Researcher: The target is a cupin domain-containing protein from Bacteroidaceae: MEQKDHAYHKKNIKKLPIIITTHGIGEKRVLLNSQETSTPLTQIAVTRLKAGEAAEEHLHPTMEEFFLFQKGDASMTVGKEQITCSSGDFISIPANTLHSLKAITDIEIITIGCAIH

The starting nanobody is: EVQLVESGGGVVQPGRSLRLSCAASGFTLRYFSMHWVRQAPGKGLEWIGNIFGSRIADYNPSLKSLVTISRDDSTNTLYLQMNSLRAEDTAIYYCARDDGPEFDAGYMEYFDSWGKGTLVTVSS

This is the structural model for those sequences.
Amino acid sequence: MEQKDHAYHKKNIKKLPIIITTHGIGEKRVLLNSQETSTPLTQIAVTRLKAGEAAEEHLHPTMEEFFLFQKGDASMTVGKEQITCSSGDFISIPANTLHSLKAITDIEIITIGCAIH
Amino acid sequence: EVQLVESGGGVVQPGRSLRLSCAASGFTLRYFSMHWVRQAPGKGLEWIGNIFGSRIADYNPSLKSLVTISRDDSTNTLYLQMNSLRAEDTAIYYCARDDGPEFDAGYMEYFDSWGKGTLVTVSS
Repeated sequence: MEQKDHAYHKKNIKKLPIIITTHGIGEKRVLLNSQETSTPLTQIAVTRLKAGEAAEEHLHPTMEEFFLFQKGDASMTVGKEQITCSSGDFISIPANTLHSLKAITDIEIITIGCAIH
Repeated sequence: EVQLVESGGGVVQPGRSLRLSCAASGFTLRYFSMHWVRQAPGKGLEWIGNIFGSRIADYNPSLKSLVTISRDDSTNTLYLQMNSLRAEDTAIYYCARDDGPEFDAGYMEYFDSWGKGTLVTVSS
């Protein structure tokens, strides 16, 4: 299989497949995965959760994560701090930082991961 | 240092059960999605299932009736219970830590730590 250099990559969210998660929670459309870039970016995706869906408390030793909330309301716990997130909010989570996320309404987030090494 | 050490493999007869262990050190298991993966001779990697936080484990549909994944947080140990073993279950069994993005499908490209594996041989 030949690899070709491209001057750019173009994708349309409406044409991307919905990724079924390991626990059947949430819907994700991946714009960029780690194999499509030479940068430390691990993923750029559009992630949707229905009201009441949640990411349980966890952390990422190898990456920072970024959440840009597009629609809806959510609650995040970051370390010991609980914050409310709404449309337009941007949250950055350093590596090794415990966090959780719960959808209060249906939400849509642009989620970005970037490796720290 | 992050380490994962599988144990409990060996030679077993068909129809028997076997429980594999994965002892984790250097991190707390319950904060990660933890996976079991196997590789039969001459085959690719086959995902068995995962467990994360307080959630019920999720499984490869083709194996769901044959396996159970559990975790003991007091010993930081992951388990794989396999029942009614068959010759096709002969494989090296690995545990792996998933450090992938939120709400991912468990893509192995994001598994950042793997054990060395434990061999299970099912033969009469």

Where does it sit?

Modeller: Its CDR3 reaches into a pocket lined by target H58, H60, E65, F67 and H99. CDR1 lies near target L59, and CDR2 near target T22, H23 and E56. Numbering is sequential along each chain, with no antibody scheme. All structures and binding effects here are predictions, not experimental findings.

Researcher: What comes of the binder swaps F to L at position 32, N to D at 50 and F to M at 52?

Modeller: Predicted affinity increases, making this candidate the reference, which subsequent swaps build on and are judged against. Binder D50 hydrogen-bonds to target H23, which asparagine only grazed, while L32 and M52 preserve the earlier packing. The carboxylate may help, but its effect isn't isolated.

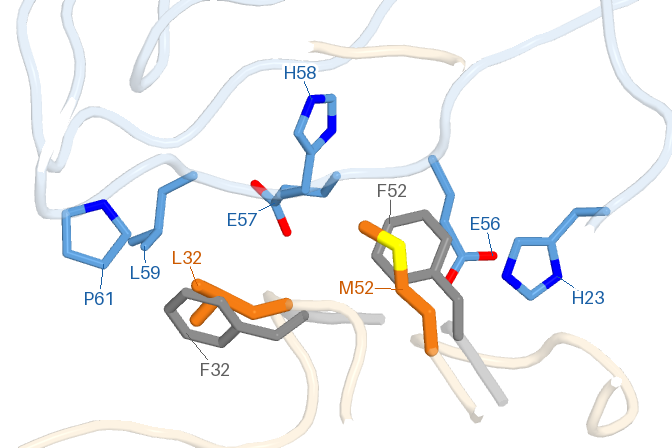
F to M at position 52 and F to L at 32 near target H58, L59 and P61, with old side chains gray, new ones orange and target residues blue. The close-ups each come from a single predicted structure, whose polar contacts are dashed; the discussion ignores those that don't recur across predictions.

Researcher: And R to Y at position 30, G to A at 53 and E to L at 102?

Modeller: That candidate underperforms in silico. Leucine keeps the backbone bonds but cannot reproduce glutamate's hydrogen bonds to target H58 and H99, which may outweigh binder A53's new backbone bond to target E56.

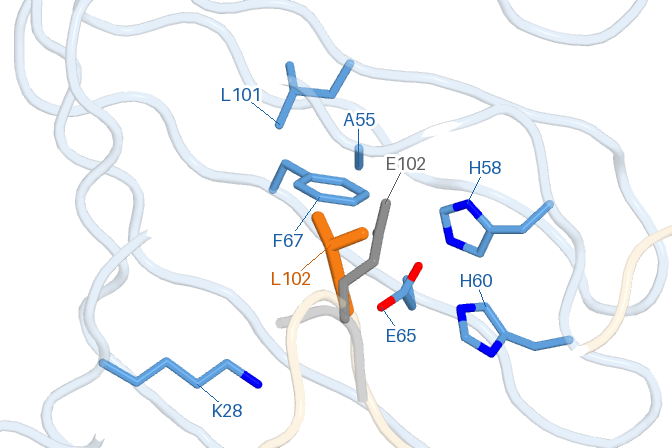
E to L at position 102, beside target H58 and F67.

Researcher: Y to S at position 31, with D to N at 50?

Modeller: Predicted binding is weaker. Little serine loses the tyrosine's packing against target E57, H58 and L98, and asparagine gives up the bond to target H23.

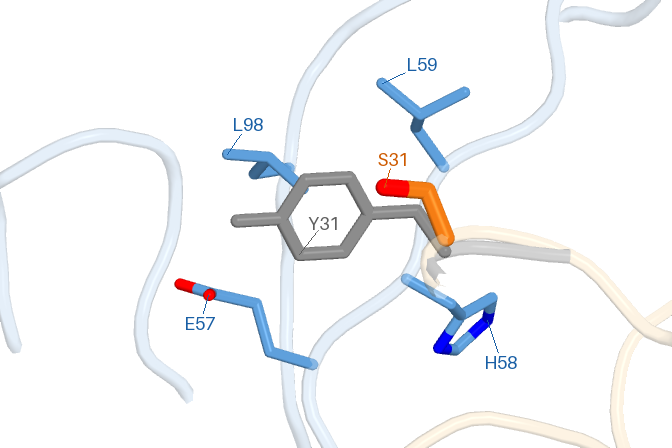
Y to S at position 31, near target E57 and L98.

Researcher: How about A to T at position 57, E to K at 102 and E to S at 109?

Modeller: The calculation disfavors them. Lysine might seem a natural partner for target E65, yet it loses the backbone bond there and the histidine bonds. Binder S109 also drops the bonds to target S34 and Q35.

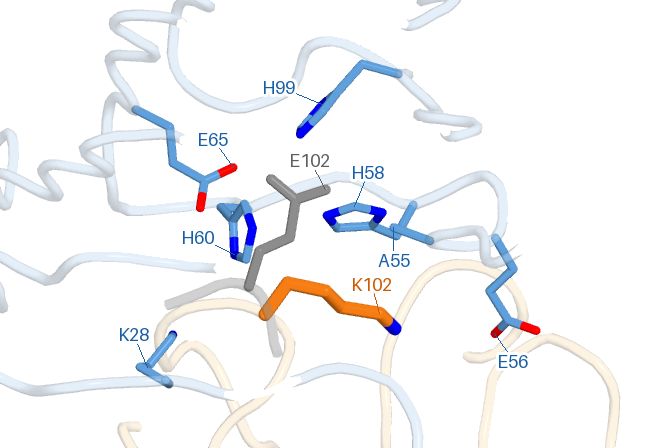
E to K at position 102, among target H58, E65 and H99.

Researcher: S to K at position 54, E to Y at 102 and Y to L at 110?

Modeller: Predicted affinity decreases. Binder Y102, perhaps too bulky for glutamate's place, lies against target A55, E56 and H58 without the original pocket bonds. The other swaps remove side-chain bonds to target E56 and T42.

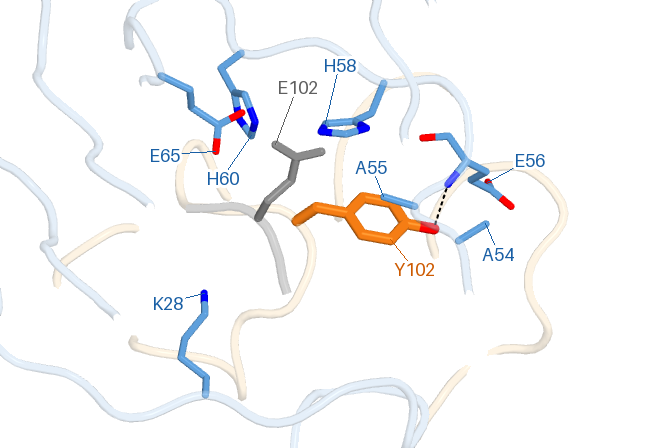
E to Y at position 102, near target A55, E56 and H58.

Researcher: What about P to F at position 101 and E to H at 102?

Modeller: The pair underperforms in silico. Binder F101 finds packing around target M63, but the pose shifts and binder H102 retains none of glutamate's pocket contacts.

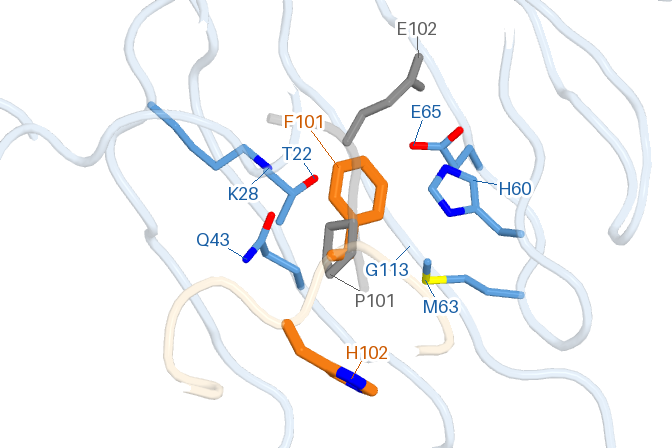
P to F at position 101 and E to H at 102, with target T22, M63 and E65.

Researcher: D to T at position 104, with Y to F at 110?

Modeller: Predicted binding is stronger, and this becomes the reference. Threonine keeps a hydrogen bond to target Q43 and adds one to target K28, while binder Y107 now rests against target I19. These gains plausibly offset losing the tyrosine hydroxyl's bond to target T42.

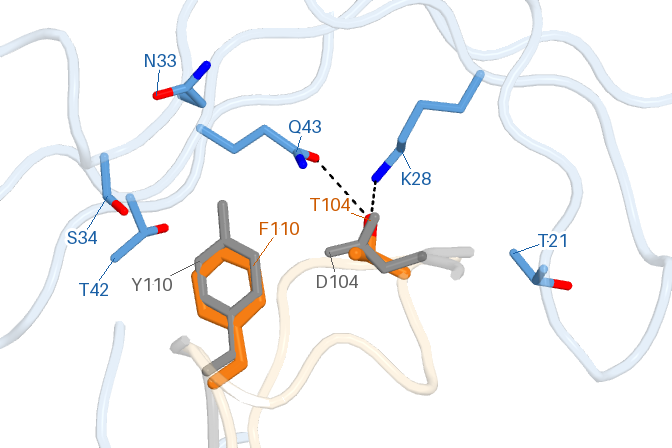
D to T at position 104 and Y to F at 110, near target K28, T42 and Q43.

Researcher: L to F at position 32, E to I at 102 and Y to D at 107?

Modeller: Predicted affinity decreases sharply. Isoleucine packs in the pocket but cannot bond to target H58, H60 or H99, and binder D107 loses hold of target I19. Binder F32 packs much as leucine did.

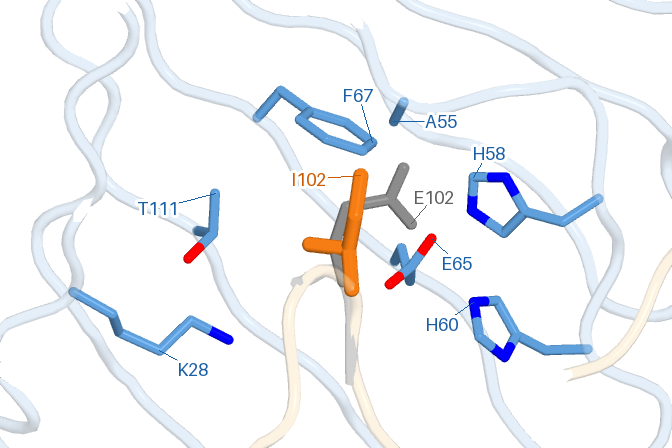
E to I at position 102, beside target H58, H60 and F67.

Researcher: Take Y to R at position 31, D to S at 50 and D to P at 112.

Modeller: The calculation strongly disfavors this candidate. The replaced residues touched target L59, L98, H23 and T62, but no reliable placement emerges, so the new contacts are unknown.

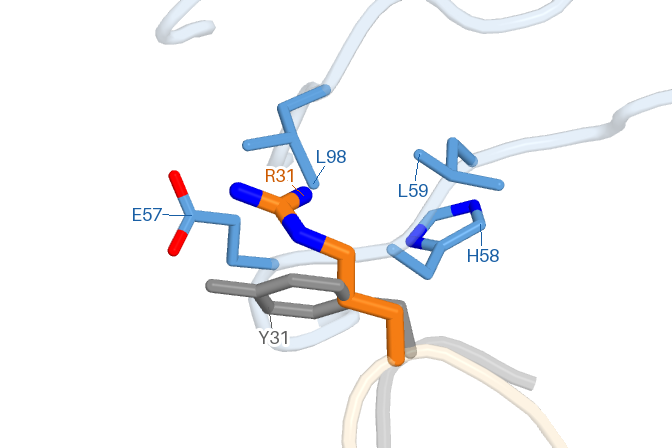
Y to R at position 31, overlaid on the earlier design's pose near target L59 and L98.

Researcher: D to N at position 50, R to G at 55 and D to N at 58?

Modeller: Predicted binding weakens. None of the new residues holds steady contact, so CDR2 loses its bond to target H23 and packing against target T22, H23 and I25.

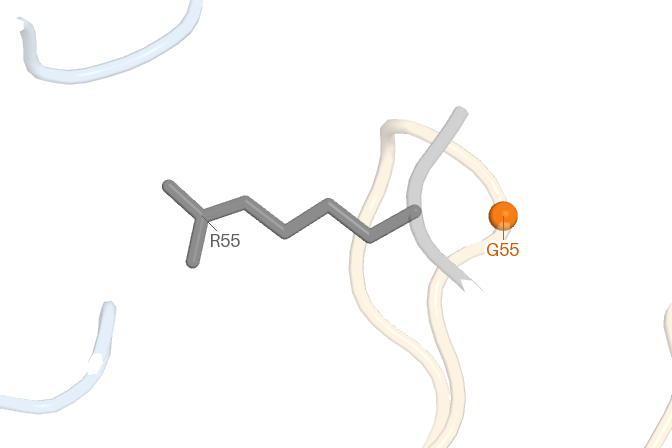
R to G at position 55, with the old binder overlaid on the new pose.

Researcher: And L to T at position 32, G to S at 53 and P to L at 101?

Modeller: This underperforms by a wide margin in silico. Serine bonds to target E56 and leucine packs more broadly than proline, but binder D99 loses its bond to target H60. Proline's rigidity may support CDR3, though the contacts don't clearly explain so large a drop.

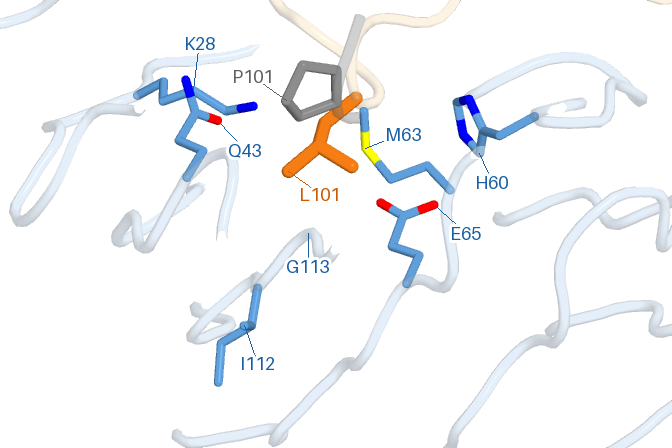
P to L at position 101, near target Q43, H60 and M63.

Researcher: M to F at position 52, E to F at 102 and F to P at 103?

Modeller: Predicted affinity decreases. Binder F102 offers packing without the histidine bonds, proline loses the old ring's reach to target I25, L49 and L101, and neighboring binder T104 loses its hydrogen bonds.

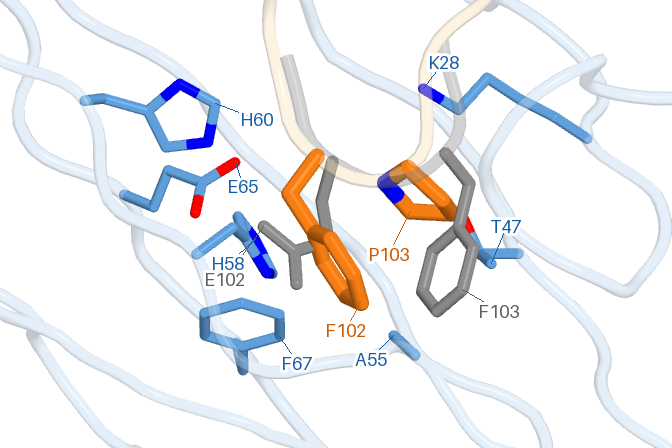
E to F at position 102 and F to P at 103, among target T47, H58 and F67.

Researcher: D to S at position 58, with D to E at 112?

Modeller: Predicted binding is essentially unchanged, so the reference stays. Serine trades packing against target T22 for a bond to target H23, and glutamate touches target T62 as aspartate did.

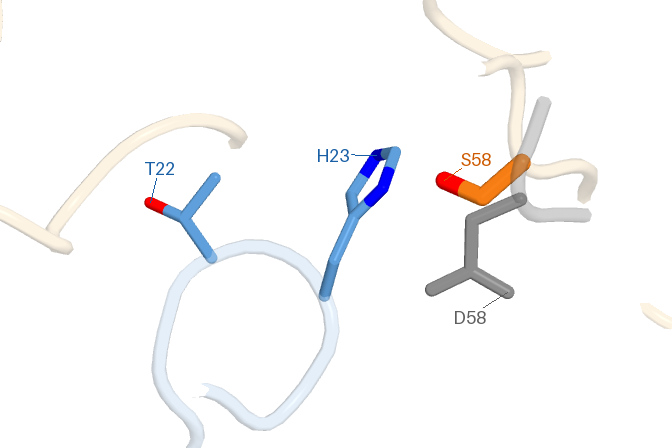
D to S at position 58, beside target T22 and H23.

Researcher: What of D to N at position 50, R to G at 55 and E to K at 102?

Modeller: Predicted binding is much weaker, with no dependable pose to inspect. Disrupting the hold on target H23 and the pocket together may leave too little anchoring.

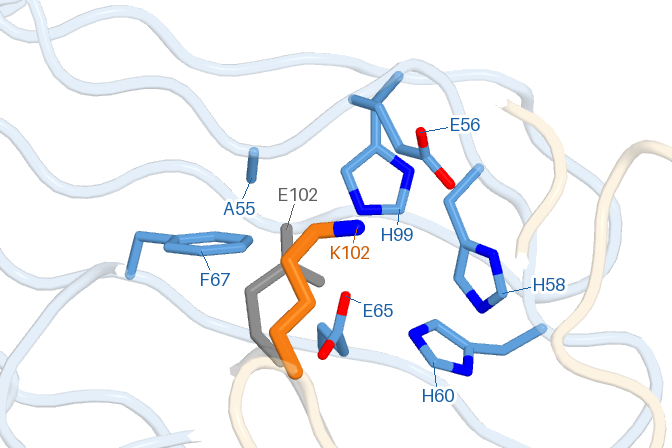
E to K at position 102, with target H58, H60 and H99.

Researcher: L to F at position 29, D to N at 58 and A to S at 105?

Modeller: This candidate outperforms the reference in silico and replaces it. Where alanine only brushed the target, binder S105 bonds to target T22 through both backbone and hydroxyl. Binder N58 bonds to that threonine's backbone too, while F29 makes no lasting contact. The added polar network is a plausible cause, though no swap is isolated.

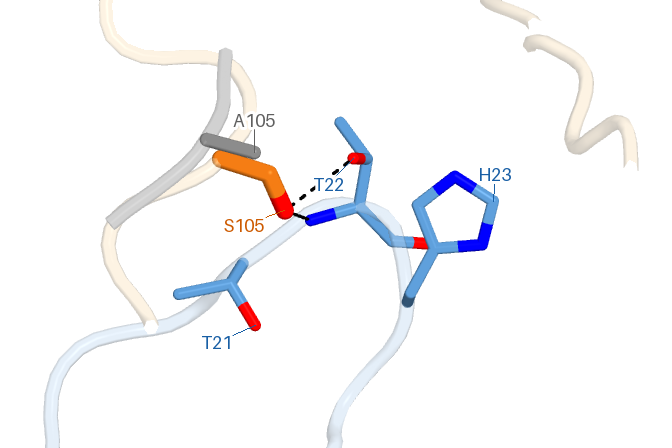
A to S at position 105, beside target T21, T22 and H23.

Researcher: E to V at position 102, with F to S at 110?

Modeller: Predicted affinity decreases steeply. Valine keeps the backbone bonds and packing against target F67, but cannot bond to the histidines. Serine loses what was only a faint contact with target T42.

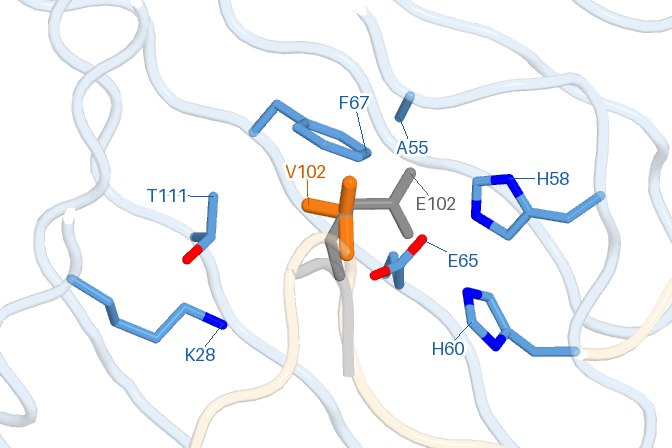
E to V at position 102, near target H58, H60 and F67.

Researcher: Which design is best overall?

Modeller: The one carrying L32, D50 and M52, then T104 and F110, then F29, N58 and S105. Its predicted binding is far stronger than the starting design's, and its interface is confidently modelled: EVQLVESGGGVVQPGRSLRLSCAASGFTFRYLSMHWVRQAPGKGLEWIGDIMGSRIANYNPSLKSLVTISRDDSTNTLYLQMNSLRAEDTAIYYCARDDGPEFTSGYMEFFDSWGKGTLVTVSS

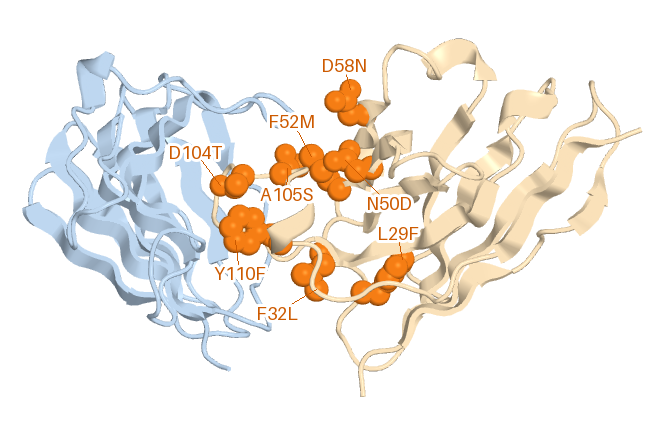
The final complex, with the target pale blue, the binder pale orange and side chains that differ from the start as orange spheres.

Researcher: So what does this target want from a binder?

Modeller: The predictions favor glutamate at binder position 102, apparently because its carboxylate reaches the pocket histidines, despite the like charge of target E65. Every candidate replacing it fares worse, though each carries other swaps. Around it, the favored designs keep binder D99 bonding to target H60 and T62, proline at 101, and an aromatic ring at 103 against a largely hydrophobic patch.

Outside the pocket, they favor compact hydrogen-bonding side chains: binder D50, N58 and S105 along target T22 and H23, binder T104 at target K28 and Q43, and binder S54 at target E56. Binder Y31 supplies aromatic packing, while position 110 can do without its hydroxyl. The calculation disfavors combinations that put hydrophobic, aromatic or positive residues at 102, enlarge 101, or strip CDR2's contacts. Extra packing seems a poor substitute for those polar bonds.